# Reading a minibinder's interface with a thioesterase domain

A lone tyrosine sits in a helix of our target, a thioesterase domain-containing protein from Actinomycetes. It shares the binding site with neighbouring valines, a stretch of strand and several prolines. What does such a surface want from a three-helix minibinder of 71 residues?

Target sequence: MSDTPALAPDPRLAERGTLIERLGIEVTELSAERAVATMPVEGNTQPFGLLHGGATAALAETLGSYAAVVHAGPGRTAVGIELSATHHRSARAGVVTGTARAVHLGRSLATYDVVIEDQSGRRLCTARLTCMLIDAR

Starting binder: SAEELIQEIERVFDDYISRLKEPSFKRAGEEMKEKFKAKAREEGLNEREITERARVPLQLLFALVAQADRQ

Modelled complex:
């Protein structure tokens, strides 16, 4: 939430530990229809050294939410209201890539399918995010 | 005036967009900017409403700029 003096976002927000920053998520493509990001496995593992399913779910949420904001347009924002994630395969190292693609871009809702893959292109997770589009005020 | 504020906000969008390296980020920023300008003018918004309409798009652009700066 930026307090614009008023159009400059608060630098402290940009530099403080968002979950996106803590997980090492880096967005590499963004549009209303498609978003792509990477996330390292290192630092995001569960106690037995496998990529944490919750980190993977957070990656999916991030991708769909960013794309949904682009879709929402001025004066509105997107709030994730449903996330499903099915974890098919574990990762122990390297970098995973998430790709969100729009399933539905409506006035009230935006829905994205998200696939997360390892560096070999193997599918690790299938997710779906639905965002509700609401007035930002 | 409302038009002066719209133009100032446009300059802020352009500053953020110029700091983005990825073409898709620039395109998303341009799209959000043009939608903002069109909506602000079409609806005859006052200055408070104009500022409010720009907030979320600018926050997203700033997040992308901050990501680049962490490199």
């Amino acid at each position: 939430m930026s307090d614009t003096p008023a159009l400059a976002p608060d630098p402290r927000l940009a530099e403080r530990g968002t979950l996106i920053e803590r997980l090492g998520i880096e967005v590499t493509e963004l549009s209303a229809e498609r978003a792509v990001a990477t996330m390292p496995v290192e630092g995001n593992t569960q106690p037995f050294g496998l990529l944490h399913g919750g980190a993977t779910a957070a990656l999916a949420e991030t991708l769909g939410s960013y794309a949904a904001v682009v879709h929402a347009g001025p004066g509105r924002t997107a709030v994730g209201i449903e996330l499903s994630a099915t974890h098919h395969r574990s990762a122990r190292a390297g970098v995973v890539t998430g790709t969100a693609r729009a399933v539905h871009l409506g006035r009230s809702l935006a829905t994205y399918d998200v696939v997360i893959e390892d560096q070999s292109g193997r599918r690790l997770c299938t997710a779906r995010l639905t965002c509700m589009l609401i007035d930002a005020r | 005036s409302a038009e002066e504020l719209i133009q100032e906000i446009e300059r802020v969008f352009d500053d953020y967009i110029s700091r983005l390296k990825e073409p898709s980020f620039k395109r998303a920023g341009e799209e959000m900017k043009e939608k903002f300008k069109a909506k602000a003018r079409e609806e005859g918004l006052n200055e408070r409403e104009i500022t409010e309409r720009a907030r979320v798009p600018l926050q997203l652009l700033f997040a992308l700029v901050a990501q680049a700066d962490r490199q």

All structures and effects described here are computed predictions about the interface, not measurements.

At the start, binder helices 2 and 3 cover the target strand from Glu26 to Leu30, the helix carrying Tyr66, and the loop around Pro74. Binder helix 1 lies by target Leu7 and Pro9. Every substitution is made in the binder, and each design is built on and compared with the current lead, initially the starting sequence.

## 1. Leu58Ala

Leu58, in binder helix 3, only grazes target Leu7 and Pro9. What happens if it shrinks to alanine?

The design ranks far lower, with no reliable bound arrangement. Such faint contacts do not explain the drop, though leucine may support the binder's own fold.

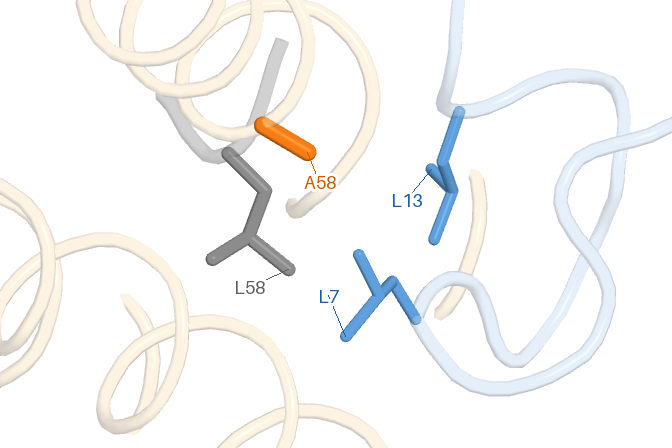
Leu58Ala near target Leu7 and Leu13, with the old side chain gray, the new one orange and target residues blue. These views use one predicted model apiece and draw its polar contacts as dashes; the text counts only contacts that most of the models share.

## 2. Glu22Asp

Glu22, in a binder loop, brushes target Thr28. How does aspartate fare, with the same charge and one carbon fewer?

Predicted binding is greatly reduced, and the binder cannot be placed with confidence. The contacts offer no explanation; perhaps aspartate favors a different loop shape ahead of helix 2.

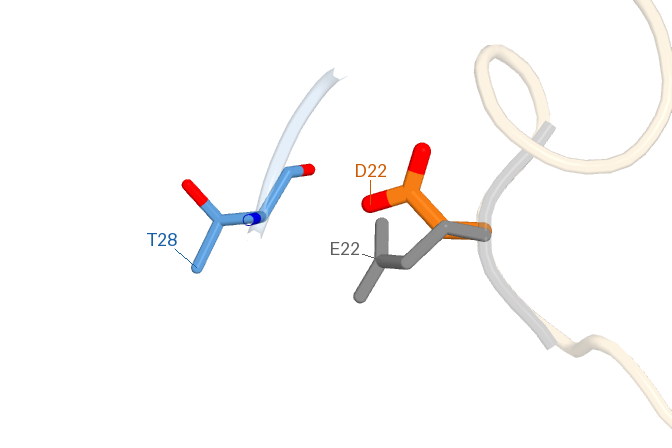
Glu22Asp beside target Thr28.

## 3. Leu58Tyr

Return to binder Leu58, at the fringe of target Leu7 and Pro9. What does a large aromatic side chain do here?

The predicted effect is negative. Tyr58 just reaches target Pro5, while binder Leu64 gains target Leu30 and binder Phe36 loses target Pro74. With alanine and tyrosine both behind, leucine's size and shape seem to suit the position.

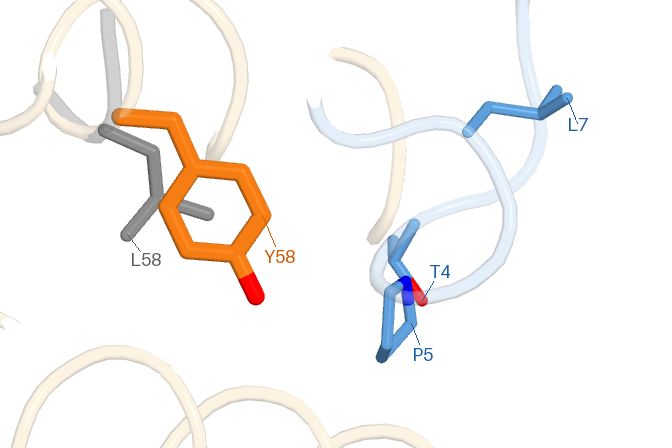
Leu58Tyr with target Thr4, Pro5 and Leu7.

## 4. Leu60Met

Leu60, in binder helix 3, nestles against target Leu30, Tyr66 and Val69. How does methionine, also hydrophobic, compare?

It ranks far lower. Met60 keeps Tyr66 and Val69 but loses Leu30, and binder Ala28, Phe36 and Val56 lose target Val70, Pro74 and Val69, respectively. Branched leucine probably fits this patch better than a flexible, unbranched chain.

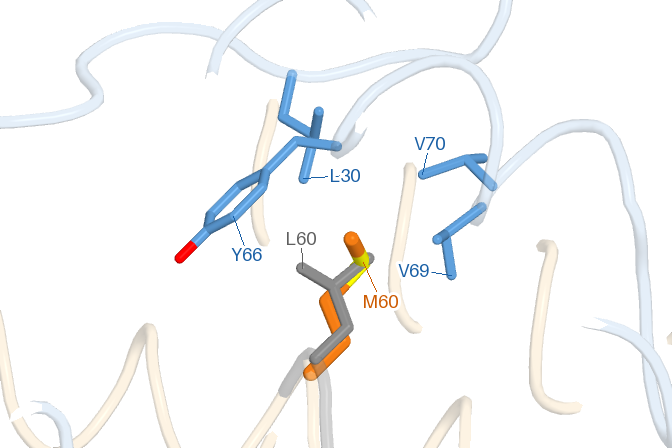
Leu60Met among target Leu30, Tyr66, Val69 and Val70.

## 5. Arg70Gln

Arg70, at the end of binder helix 3, rests against target Glu21. What follows when uncharged glutamine takes its place?

Predicted binding is essentially unchanged. Gln70 makes no lasting target contact, suggesting that the Glu21 contact contributes little. The starting design remains the current lead.

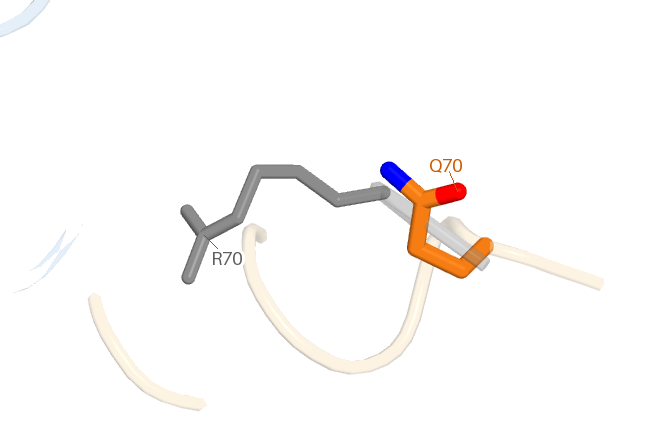
Arg70Gln, with the old binder laid onto the new pose and no target residue near enough to draw.

## 6. Ser24Phe

Ser24, in binder helix 2, hydrogen-bonds to the backbone of target Leu30. What comes of trading its hydroxyl for a hydrophobic ring?

The substitution is predicted to be strongly deleterious, and no dependable pose emerges. Phenylalanine's side chain cannot make that bond and is probably too bulky so near the strand.

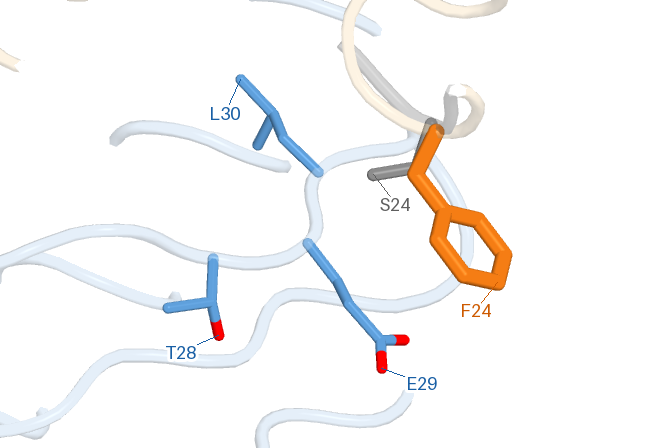
Ser24Phe beside target Thr28, Glu29 and Leu30.

## 7. Glu52Asp and Leu64Lys

In binder helix 3, Glu52 forms a salt bridge with target Arg137, while Leu64 skims target Val27, Leu30 and Tyr66. What if the acid shortens and the leucine becomes lysine?

The pair ranks far lower, leaving the binder's placement uncertain. Aspartate may fall short of Arg137, and lysine may put a charge among hydrophobic residues, but their effects cannot be separated.

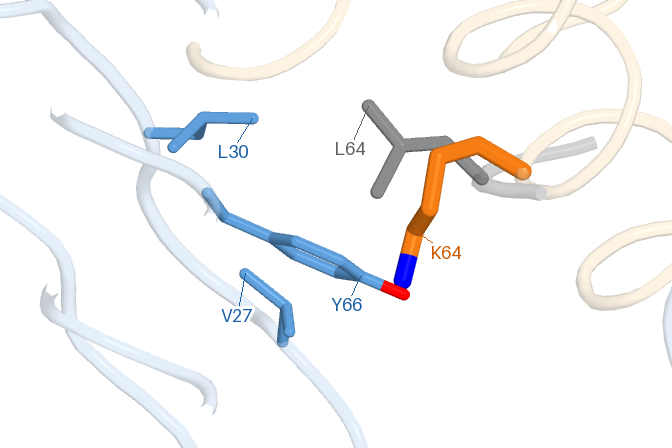
Leu64Lys with target Val27, Leu30 and Tyr66.

## 8. Thr51Leu

Thr51, in binder helix 3, makes glancing contact with target Leu7. How does leucine facing leucine work out?

The change is predicted to be neutral and is not kept. Leu51 does settle against Leu7, and binder Ser24 gains target Glu29, while binder Phe36 loses target Pro74. Extra packing here appears to count for little.

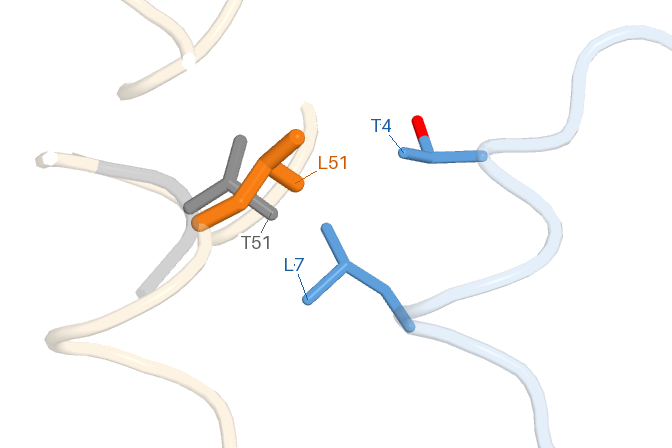
Thr51Leu near target Thr4 and Leu7.

## 9. Lys35Arg

Lys35, in binder helix 2, lies against target Pro74. Does it matter which positively charged residue sits here?

Predicted binding is improved, and this design becomes the current lead. Arg35 keeps Pro74, although binder Phe36 loses it, and hydrogen-bonds to the backbone of target Val70 and His71. Helix ends expose carbonyl oxygens, so these bonds are plausibly one way to fit this corner more closely than lysine does.

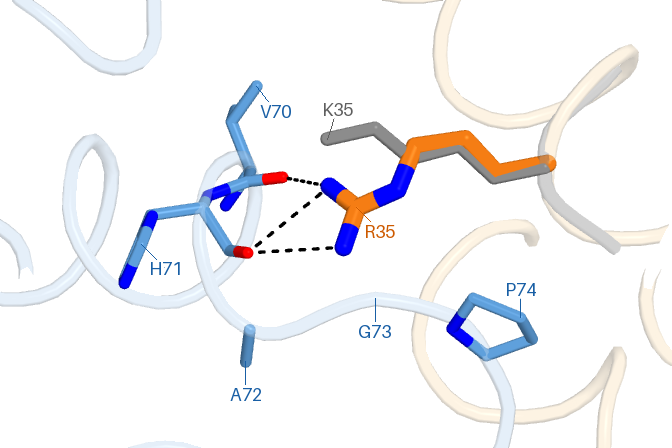
Lys35Arg alongside target Val70 through Pro74.

## 10. Arg35Ser and Leu60Phe

Binder Arg35 now engages target Val70, His71 and Pro74, and binder Leu60 meets target Leu30, Tyr66 and Val69. What happens when the first shrinks and the second grows?

The predicted effect is strongly negative. Ser35 keeps only Pro74. Phe60 retains leucine's partners and adds Val70, which binder Met32 loses. Binder Lys39, Val56 and Leu64 also gain contacts, so touching more need not mean fitting better. Serine may be too small, the ring too large, or both.

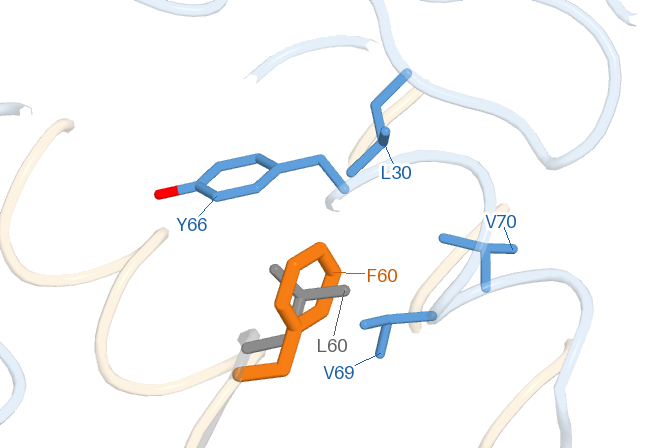
Leu60Phe among target Leu30, Tyr66, Val69 and Val70.

## 11. Phe62Ala

Phe62, in binder helix 3, presses on target Pro9 and Ala14. What does removing its ring do?

The design ranks higher and becomes the current lead, carrying Arg35 and Ala62. Alanine meets target Pro11. Binder Tyr16 gains Pro11 and a hydrogen bond to the backbone of Pro9, and binder Leu58 settles on Pro9. The ring probably held this target segment away from its other partners.

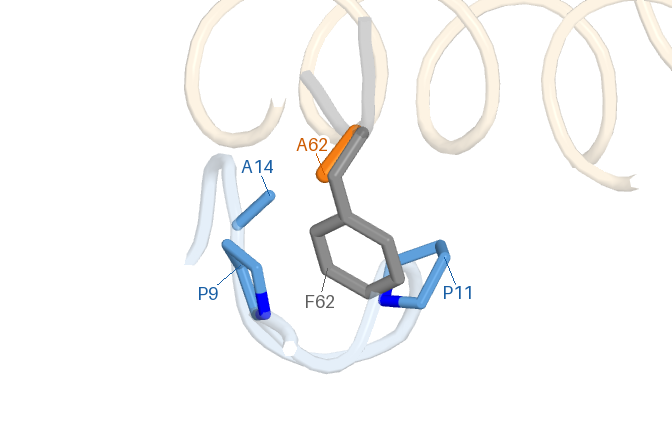
Phe62Ala with target Pro9, Pro11 and Ala14.

## 12. Arg53Ala

Arg53, in binder helix 3, lies along target Pro74 and Gly75, and its backbone hydrogen-bonds to that of Gly75. How much does its side chain matter?

With alanine, predicted binding is sharply reduced. The binder shifts, and its Ala53 backbone bonds to target Glu21 instead. Binder Tyr16 loses target Pro9 and Pro11, and binder Ala28 loses target Val70. Arginine's long side chain likely helps set the binder's overall position.

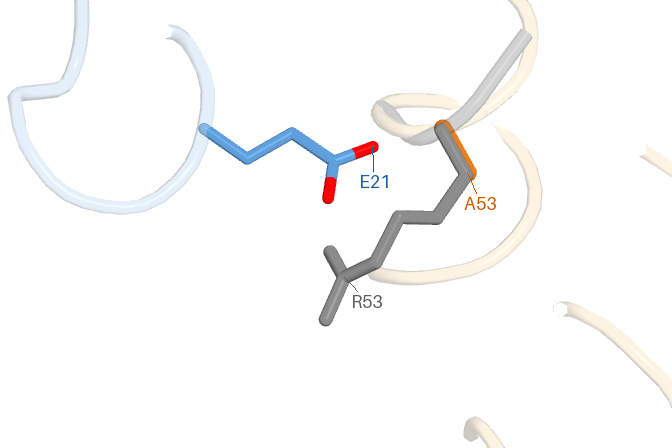
Arg53Ala near target Glu21, with the old binder laid onto the new pose.

## 13. Thr51Arg

In the current lead, binder Thr51 has no consistent target partner. What does a long, charged arginine bring?

The design ranks about level, so threonine stays. Arg51 reaches target Leu7 while binder Leu58 loses target Pro9, and these changes may offset each other.

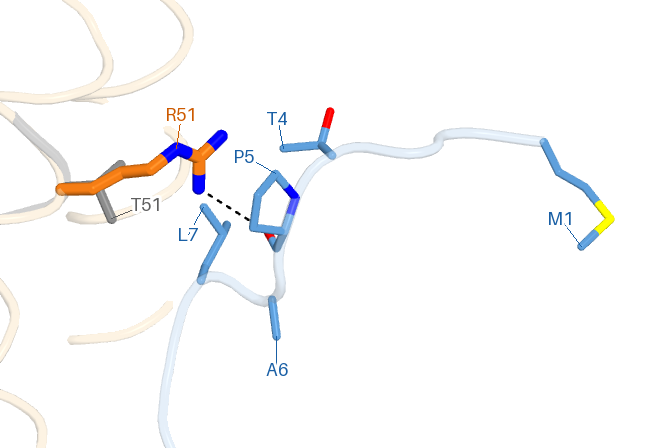
Thr51Arg with target Met1 and Thr4 through Leu7.

## 14. Arg35Ser and Arg55Ile

Binder Arg35 contacts target Val70, His71 and Pro74, while Arg55, in binder helix 3, lightly touches target Ala136 and Arg137. What results from replacing both charges?

The combination is predicted to be deleterious. Ser35 retains Pro74 without the hydrogen bonds, Ile55 grazes target Leu7, and binder Met32 loses Val70. Both designs containing Ser35 fall behind, which makes it suspect, but neither isolates it.

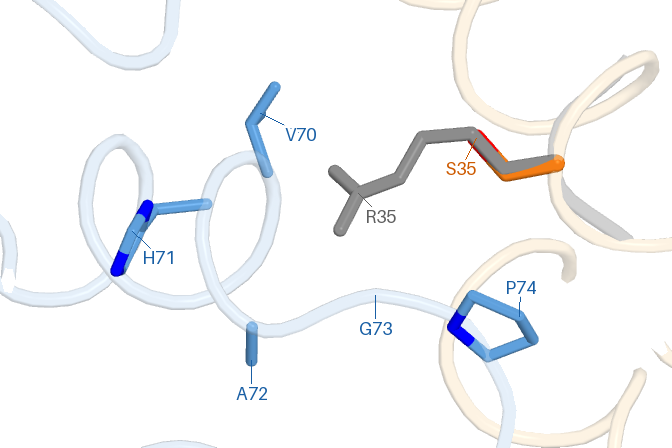
Arg35Ser alongside target Val70 through Pro74.

## 15. Arg70Tyr

In the current lead, binder Arg70 forms salt bridges with target Glu15 and Glu26. How does tyrosine fare in its place?

It ranks far lower. Tyr70 scarcely reaches Glu15, and binder Arg35, Ala62 and Gln71 lose target Pro74, Pro11 and Glu26, respectively. Glutamine is tolerated in the starting design, which lacks these bridges, so the cost here may reflect lost charge pairing, the ring's bulk, or both.

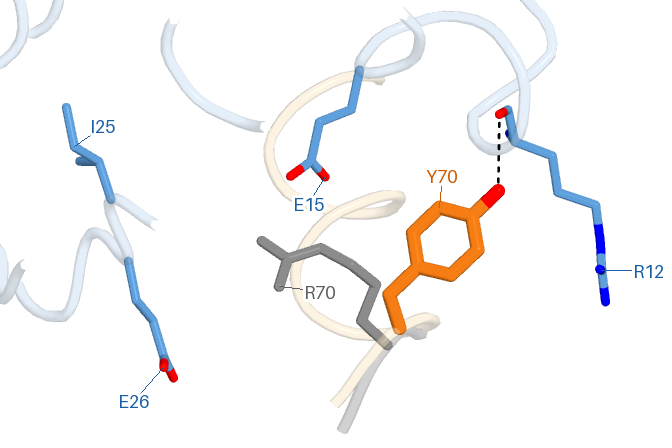
Arg70Tyr with target Arg12, Glu15, Ile25 and Glu26.

## 16. Arg35Ile

Consider binder Arg35 again, bonded to the backbone of target Val70 and His71 and resting on Pro74. What does hydrophobic isoleucine do here?

Predicted binding is about unchanged, and the current lead keeps arginine. Ile35 rests on Pro74 without the hydrogen bonds. Binder Phe36 and Pro57 replace Lys39 and Arg53 against that proline, binder Leu5 gains target Leu7, and binder Met32 loses Val70. Hydrophobic packing can apparently stand in for arginine's bonds.

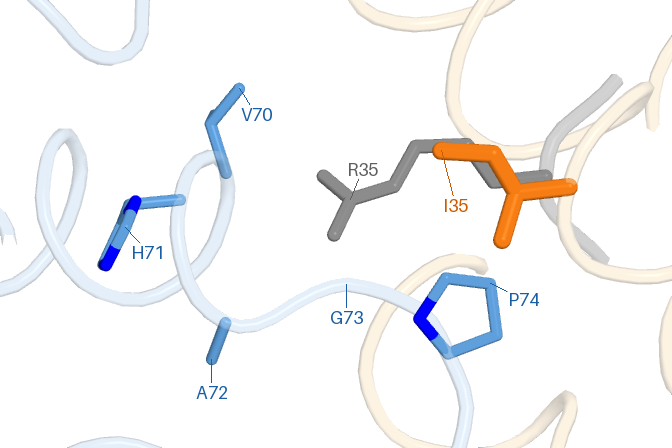
Arg35Ile alongside target Val70 through Pro74.

## 17. Gln67Trp

Gln67, in binder helix 3, lies against target Glu26 and Val27 and hydrogen-bonds to the Val27 backbone. What happens with tryptophan's much broader surface?

The predicted effect is heavily negative, and no convincing complex forms in the model. A slim amide probably pairs with the strand's backbone in a way the bulky indole cannot.

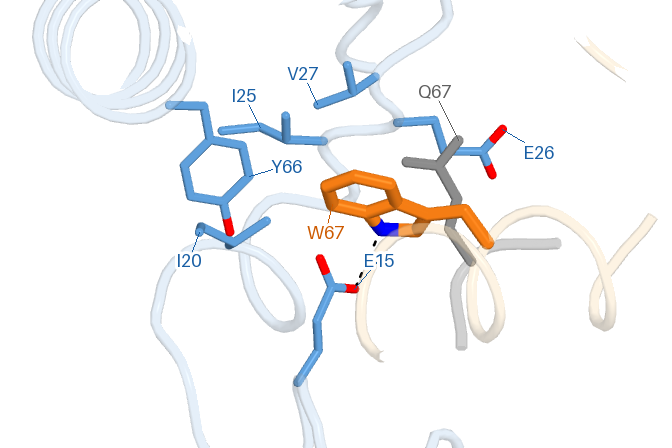
Gln67Trp with target residues including Ile25, Glu26, Val27 and Tyr66.

## 18. Phe25Leu and Thr51Arg

Phe25, in binder helix 2, spans target Val27 through Leu30, while binder Thr51 lacks a stable partner. How do leucine and arginine fare together?

This design ranks higher and becomes the current lead. Leu25 covers the same stretch, and Arg51 brushes target Asp3 and Leu7. Binder Glu22, Ala28 and Leu64 gain target Thr28, Leu30 and Tyr66, respectively. Meanwhile, binder Ala28 and Met32 leave target Val70, and binder Arg53 stops packing against target Gly75.

Since Thr51Arg alone is neutral in the same background, Phe25Leu is the likelier cause, though the two may cooperate. The smaller side chain perhaps lets its neighbours approach the target.

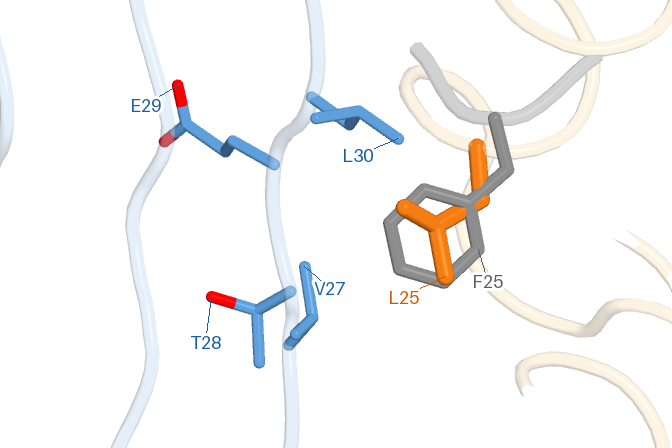
Phe25Leu against target Val27, Thr28, Glu29 and Leu30.

## What this target wants

The best design overall carries Phe25Leu, Lys35Arg, Thr51Arg and Phe62Ala. It ranks far higher than the start, and its interface is predicted with confidence.

Final binder: SAEELIQEIERVFDDYISRLKEPSLKRAGEEMKERFKAKAREEGLNEREIRERARVPLQLLAALVAQADRQ

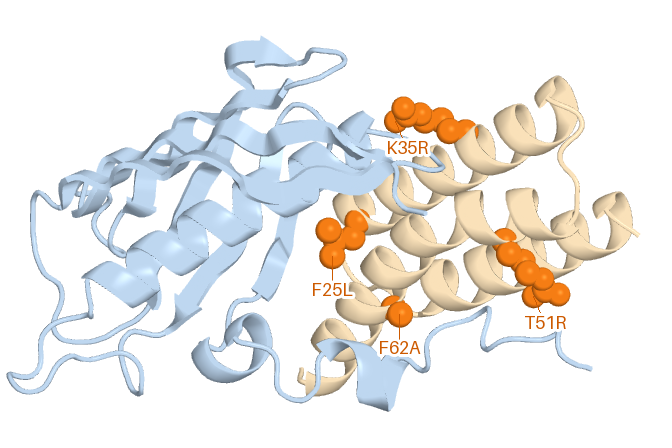
The whole final complex, with the target pale blue, the binder pale orange and side chains that differ from the start as orange spheres.

At the centre, the predictions favor moderately sized hydrophobic residues: binder Leu60 against target Tyr66 and Val69, and binder Leu25 along the strand. Beside them, they favor polar side chains that bond to the target backbone, with binder Ser24 reaching target Leu30 and binder Gln67 reaching target Val27.

Around target Pro74, they favor binder Arg53 and either arginine or isoleucine at position 35. Near target Pro9 and Pro11, they favor a small residue at binder position 62, leaving room for Tyr16 and Leu58. Binder Arg70 is worth keeping where it pairs with target Glu15, while binder position 51 accepts threonine, leucine or arginine.

The predictions argue against aromatic rings at binder positions 24, 58, 62, 67 and 70, methionine at 60, and alanine at 53. They also disfavor shortening binder Glu22 or Leu58, even though both make only faint contact with the target at the start.